How does a nanobody get a grip on a protein surface that mixes charged side chains with oily ones? Covering a nonpolar patch pays only if the shapes match, while covering a polar group strips away its water and leaves it needing a new partner. That was the problem posed by ArsR2, an arsenic resistance transcriptional regulator from Gammaproteobacteria.

The target sequence: MNPSLLFKCLSDETRLLSTLLIYTENELCVCELMEALDDSQPKISRHLAQLRSCGLLADRRDRQWVYYRLHPDLGSWVHEILATTAGAEKERLSQALDKLHVMQCRPQSCA

The starting nanobody, a VHH of 123 residues: EVQLLESGGGLVQPGGSLRLSCAASGFHVEFRRMSWVRQAPGKGPEWVSGISPFSDKTYYADSVKGRFTISRDNSKNTLYLQMNSLRAEDTAVYYCARPAPRARFGSLNFDYRGQGTLVTVSS

Predicted starting complex, target first:
């Protein structure tokens, strides 16, 4: 991961907000991101695939669910950029997190 | 490495006040949900209070509503619990905790918990 690749990977609003939400929540699945961002599954899934392809996200599987987290090999400078950006976007993140935290059927809490 | 260190416990008379602190390292308390949990002698753990990321949205168990206040100081990376109008029933070890992913406020599912600080309310 180099800075040019990082910024190119984050140059989309959906990819940026998805990455910041995952940074804040540690890991999220497609359904949680759909709820938080009020967006469709095909669009969210496409952007998550792009974030994984650029090396920003890694996934894990647990039963029927796929969870996305920040790639474990990311350098500290990436975490610092994401933290600063999350601070700058805290009003939008707070609104999205409110939707997520009242969600009735999050994975593991429904199953 | 994530660490949570509670302090501020002690002996206090009924009706008194204490302020608990939880110094966090290895993550930013601003960006995570945080909770206080307590365990009275001979009883199971009980969720006490929670605070949302970024905002000042706060949540309380019915047993402490109106008496306890959760807050945080992001510049010190520290969580607080102000406890007023203390009762004998509040005697417990108090733990600062970070809820596990997807855990609801009110649950006892945490990915990290401190070692606790003892609060004793007695005359």
């Amino acid at each position: 991961m180099n800075p040019s690749l990082l910024f190119k990977c984050l140059s989309d609003e959906t990819r940026l907000l998805s990455t910041l939400l995952i940074y804040t929540e540690n890991e999220l699945c497609v359904c949680e991101l759909m709820e938080a961002l009020d967006d469709s599954q095909p669009k969210i899934s496409r952007h998550l695939a792009q974030l994984r392809s650029c090396g920003l996200l890694a996934d894990r599987r647990d039963r029927q669910w796929v969870y996305y987290r920040l790639h474990p090999d990311l350098g500290s400078w990436v975490h610092e950029i994401l933290a600063t950006t999350a601070g700058a976007e805290k009003e939008r993140l707070s609104q999205a997190l409110d939707k997520l935290h009242v969600m009735q059927c999050r994975p593991q809490s429904c199953a | 490495e994530v660490q949570l260190l509670e302090s501020g416990g002690g002996l206090v008379q009924p009706g008194g006040s204490l302020r608990l602190s939880c110094a966090a390292s290895g993550f930013h308390v601003e960006f995570r949900r945080m909770s206080w949990v307590r365990q009275a002698p001979g009883k199971g753990p009980e969720w006490v209070s929670g605070i949302s990321p970024f905002s000042d949205k706060t949540y309380y168990a019915d047993s402490v509503k109106g008496r306890f206040t959760i807050s945080r100081d992001n510049s010190k990376n520290t969580l607080y619990l102000q406890m007023n109008s203390l009762r004998a029933e509040d005697t417990a070890v108090y733990y600062c905790a970070r809820p596990a992913p997807r855990a609801r406020f009110g649950s006892l599912n945490f990915d990290y918990r401190g070692q606790g600080t003892l609060v004793t309310v007695s005359s």

All structures and binding outcomes here were computed, not measured. Residues are numbered sequentially along each chain, without an antibody numbering scheme. A script chose the edits and made each mutant from the best design so far, called the template. The first template was the starting nanobody, which could not be placed reliably on the target.

Honestly, the F31T+P53D+R102E mutant looked like a step backward in predicted binding. It altered all three of the binder's recognition loops, trading an aromatic ring in CDR1 for a small polar group, putting an acid in place of a rigid CDR2 proline and reversing a charge in CDR3. Neither it nor the template had a dependable pose, so no contact could explain the loss, and the edits were dropped.

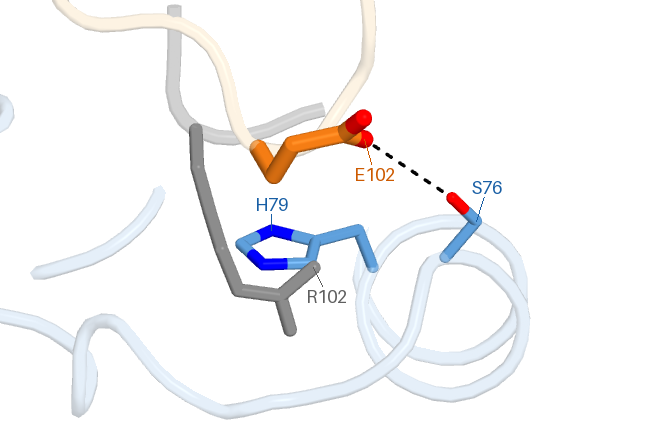
R102E near target S76 and H79, with the old binder laid onto the new pose, the old side chain in gray, the new one in orange and target residues in blue. In every panel, a dashed line is a polar contact in that particular model; the text goes by what most predictions agree on, which may be fewer bonds.

The predicted effect of R102K on binding was negative. Lysine kept the positive charge at this CDR3 position but gave up arginine's flat guanidinium group, which can donate hydrogen bonds in several directions. With the binder's placement still uncertain, there was no telling whether that difference was the cause.

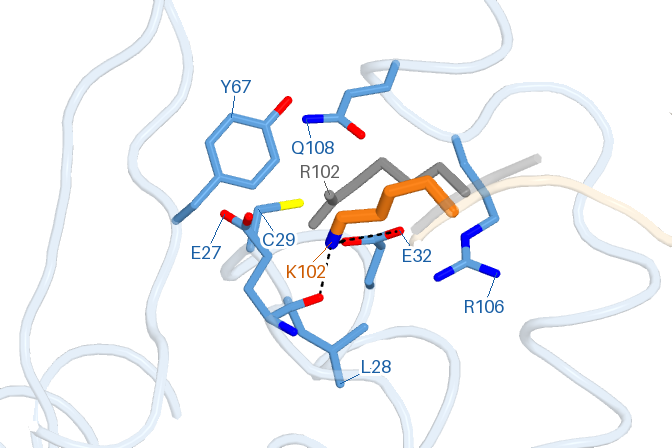
R102K with target E27, E32, Y67 and their neighbors.

Change: F31L+P101T+R102K. Modelled effect on the binder's hold on the target: looser. Leucine kept CDR1 position 31 oily while removing its ring, and threonine would have freed the CDR3 backbone next to the new lysine. R102K had already fared poorly alone, but without a credible interface the share of each edit stayed unknown.

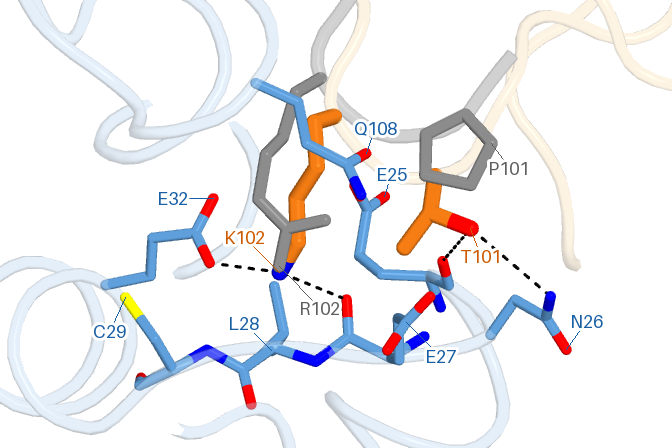
R102K and P101T beside target E25, N26, E27 and E32.

The R33K variant was expected to bind the target less tightly than the template. This was the same arginine-to-lysine exchange, now in CDR1. No trustworthy contacts were available to explain it, though the result suggested that positive charge was not all that arginine offered here.

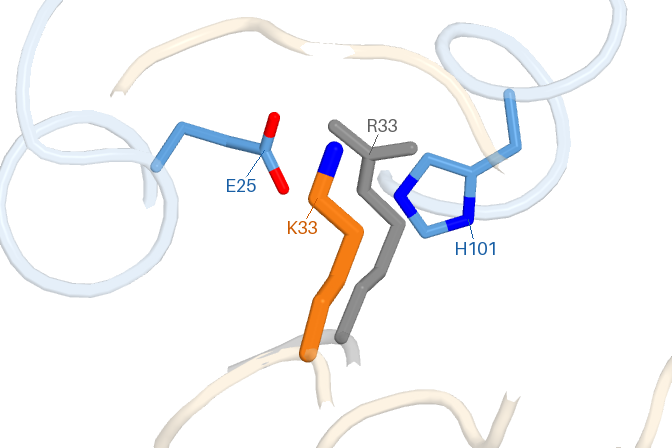
R33K with target E25 and H101.

With K57E swapped in, the nanobody ended up a weaker binder in the prediction. The edit turned a positive CDR2 side chain negative, which could alter attraction to the target even at a distance. The binding geometry remained unresolved, so no particular repulsion could be blamed.

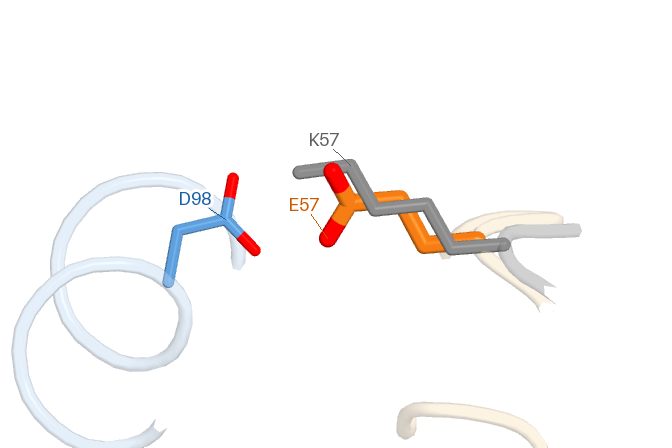
K57E and target D98.

The R102S mutant, frankly, looked like a computed setback. Serine removed both the charge and the reach of the CDR3 arginine, leaving a short side chain tipped with a hydroxyl. Again there were no reliable contacts to compare, and the starting nanobody remained the template.

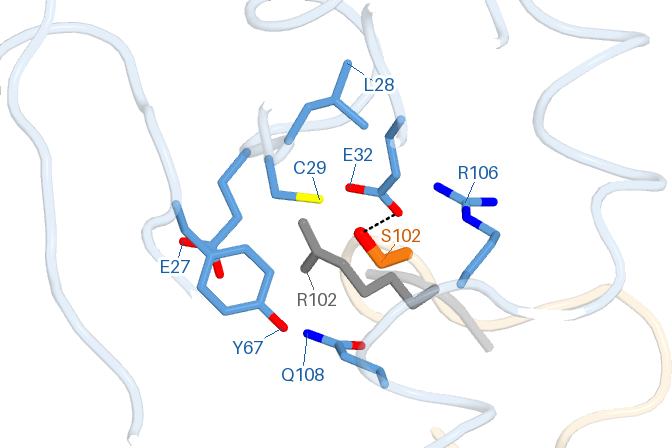
R102S with target E27, L28, E32 and Y67.

The effect of R33K+S55T+R104K on modelled binding was negative. Arginines in CDR1 and CDR3 became lysines, and a CDR2 serine gained a methyl group. These edits were conservative on paper, but they included the already unfavorable R33K and produced no convincing pose from which to judge the other two.

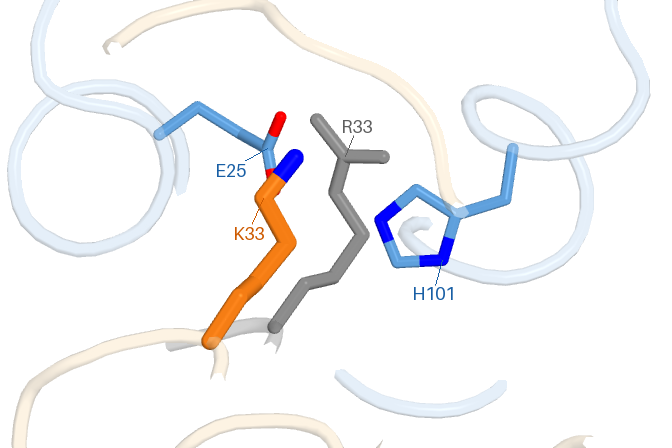
The R33K edit of this triple mutant, with target E25 and H101.

Change: F31H. Predicted effect on the binder's hold on the target: far tighter. Where the phenylalanine version had no dependable placement, the nanobody now settled into a defined one. Its CDR1 residue H31 lay against Y23 and A83 in the target's helices and formed a hydrogen bond with Y23.

Histidine keeps a flat ring for packing but adds nitrogens that can donate or accept a hydrogen bond. That combination plausibly suited a tyrosine neighbor, itself both aromatic and polar. Threonine and leucine had each offered only part of this chemistry, although both had come with other edits. The F31H mutant became the template.

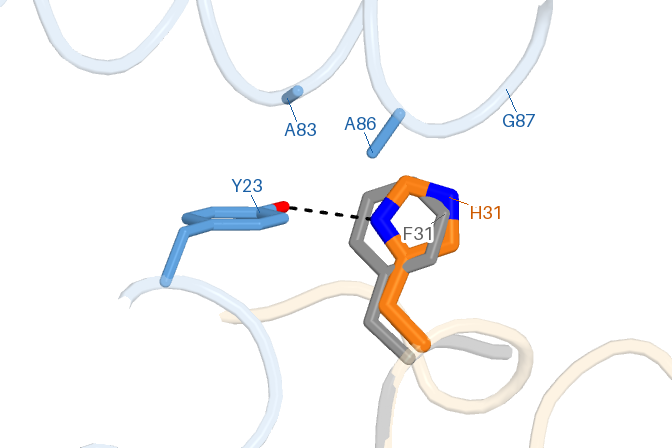
F31H with target Y23, A83, A86 and G87.

The R33E+F54Y+S55G variant was predicted to bind far less tightly than the new template. Before the edits, binder R33 had rested against target H101, binder F54 had nestled among target A86, K90, L93 and L97, and binder S55 had just grazed target S94. Afterward, the defined pose was gone. Reversing the CDR1 charge, pushing a hydroxyl into a largely oily patch and loosening CDR2 with glycine were all possible causes, and this mutant could not separate them.

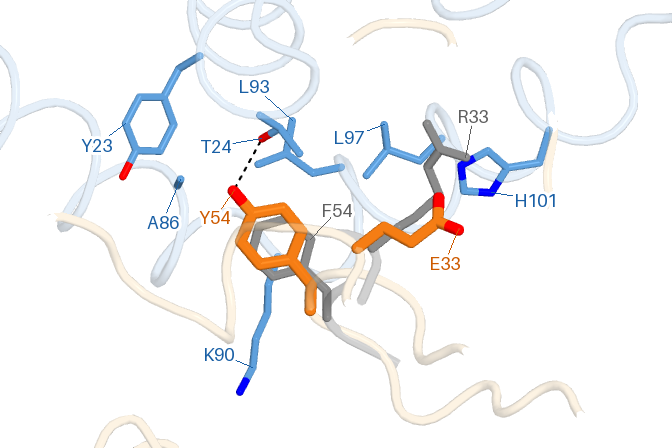
F54Y and R33E with target residues including A86, K90, L93, L97 and H101.

Swapping in F54R left the nanobody a much weaker binder in the model. The CDR2 phenylalanine had sat against the target's A86, L93 and L97, along with K90, whose long hydrocarbon stem can also serve as a packing surface. With arginine there, no reliable placement survived. A charged group was probably a poor fit for a spot with so little to replace its surrounding water.

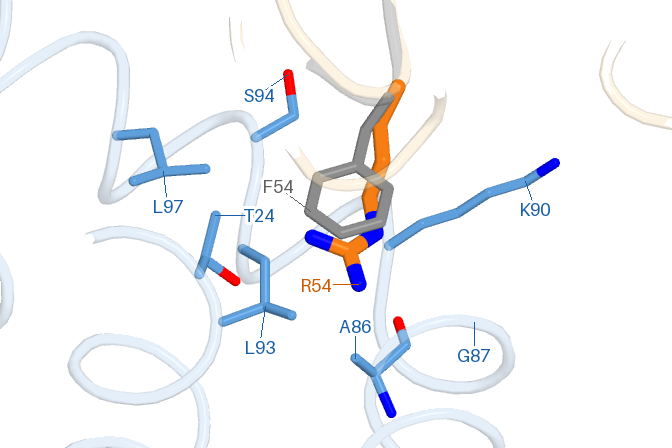
F54R laid onto the earlier design's pose, with target T24, A86, K90, L93 and L97.

Honestly, the F54S mutant looked like a large step backward for predicted affinity. Serine brought no charge, yet the pose was lost here too. The likely reason was that so small and polar a side chain could not cover the helical patch that phenylalanine had occupied. The template kept F54.

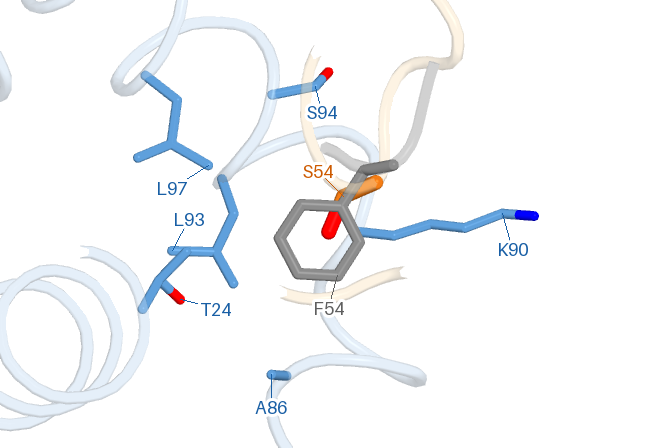
F54S with target A86, K90, L93 and L97.

The computed effect of H28Y on binding was positive. Histidine at this CDR1 position had only brushed target Y23 and A83, whereas tyrosine packed properly against A83. Its larger ring may have closed a gap, since alanine's short side chain leaves its partner to do the reaching. H28Y joined F31H in the template.

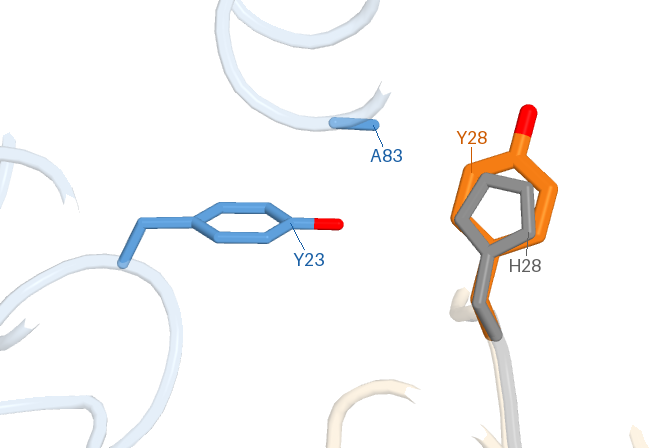
H28Y beside target Y23 and A83.

Change: F54M+S55N+Y59L. Expected effect on the binder's hold on the target: far looser. Of these CDR2 residues, F54 had been packed into the target's oily patch, S55 had skimmed target S94 and Y59 had made no lasting contact. The mutant could not be placed with confidence. Replacing a rigid ring with flexible methionine was the natural suspect, given the other results at position 54, but the accompanying edits could not be cleared.

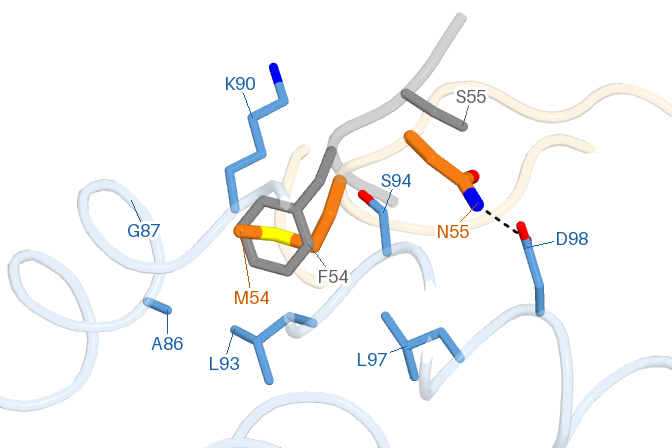
F54M and S55N with target K90, L93, S94, L97 and D98.

The Y28V+P101K+R102H variant was expected to bind much less tightly than the template. It removed the binder's Y28 ring from target A83 and replaced P101, which had leaned on the target loop at N26 and E27. It also took away binder R102, which had formed salt bridges with target E27 and E32, hydrogen-bonded to the E27 backbone and lain against target Y67 and R106. With so much disturbed together and no dependable pose left, the loss could not be assigned to one edit. None was kept.

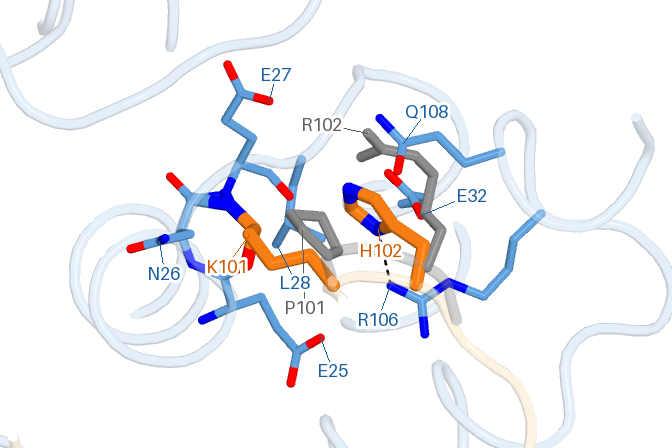
R102H and P101K with target N26, E27, E32 and R106.

With F54L swapped in, the nanobody came out a far weaker binder by prediction. Leucine is thoroughly hydrophobic, yet the pose that had set F54 among target A86, K90, L93 and L97 no longer held up. This single edit suggested that oiliness was not enough, and that the patch favored the size and flat shape of phenylalanine.

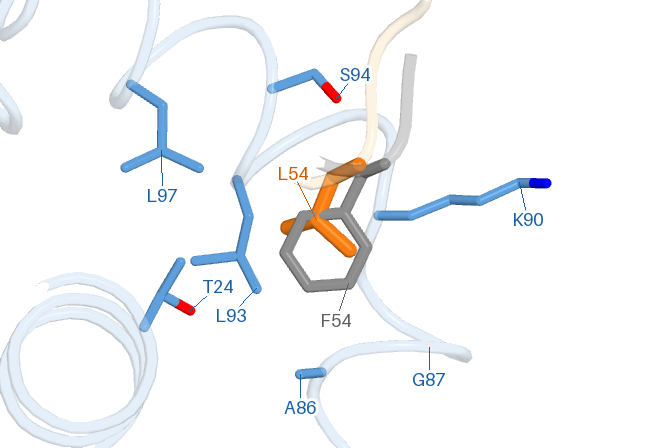
F54L with target T24, A86, K90, L93 and L97.

The R32K+R102H+R104I mutant honestly looked like an improvement in predicted binding. In CDR1, R32 had lain against target T24 and hydrogen-bonded to its backbone, while K32 bonded instead to target N26 and the backbone of target Y23. In CDR3, R104 had bonded to the backbone of target Q104, and I104 found no steady partner.

Binder H102 gave up arginine's salt bridges but formed hydrogen bonds with the same target acids, E27 and E32, packing against them and against target L28 and Y67. The edit also removed a positive charge that had sat close to target R60, possibly easing a repulsion. Elsewhere, binder E30 gained a salt bridge with target K90, and binder P53 came to rest on target H101. No edit could take the credit alone, particularly as R102H had also appeared in a much poorer mutant. All three were carried forward.

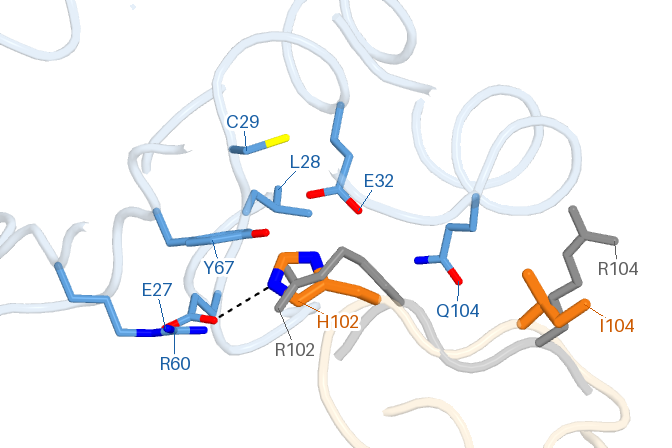
R102H and R104I with target E27, E32, R60, Y67 and Q104.

The best design overall was therefore H28Y+F31H+R32K+R102H+R104I. Its predicted binding was far better than that of the starting nanobody, though the modelled interface was only moderately certain.

Its sequence: EVQLLESGGGLVQPGGSLRLSCAASGFYVEHKRMSWVRQAPGKGPEWVSGISPFSDKTYYADSVKGRFTISRDNSKNTLYLQMNSLRAEDTAVYYCARPAPHAIFGSLNFDYRGQGTLVTVSS

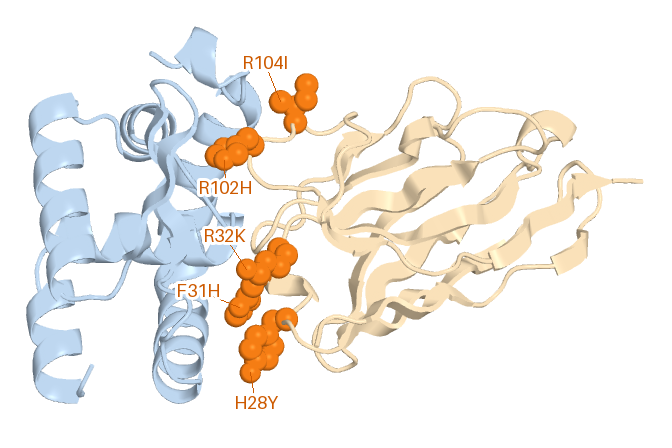
The whole final complex, with the target in pale blue, the binder in pale orange and the side chains that differ from the start as orange spheres.

What did this target want from a binder? Against its helices, the predictions favored rings matched to their surroundings. The clearest cases were histidine at binder position 31, which both packed and hydrogen-bonded with target Y23, and phenylalanine at 54, seated among target T24, A86, K90, L93 and L97. Tyrosine was preferred at 28, where it covered target A83 and, in the final model, hydrogen-bonded to target E80. Binder P53 and F105 added packing around target H101.

Around that core, the predictions favored polar partners for the target's polar groups. Binder R33 paired with target E25, binder E30 with target K90 and binder K32 with target N26. Position 102 appeared to suit a side chain able to hydrogen-bond with target E27 and E32, with binder P101 packed alongside. Histidine served there in the company of K32 and I104, while lysine and serine had each fallen short of arginine in the starting nanobody.

The predictions argued most strongly against replacing binder F54, even with another hydrophobic residue. They also disfavored R33K and K57E, though each was tried alone only before a reliable pose emerged. At this site, keeping a side chain's charge or oiliness was often not enough to preserve modelled binding, and its shape and hydrogen-bonding groups seemed to matter as well.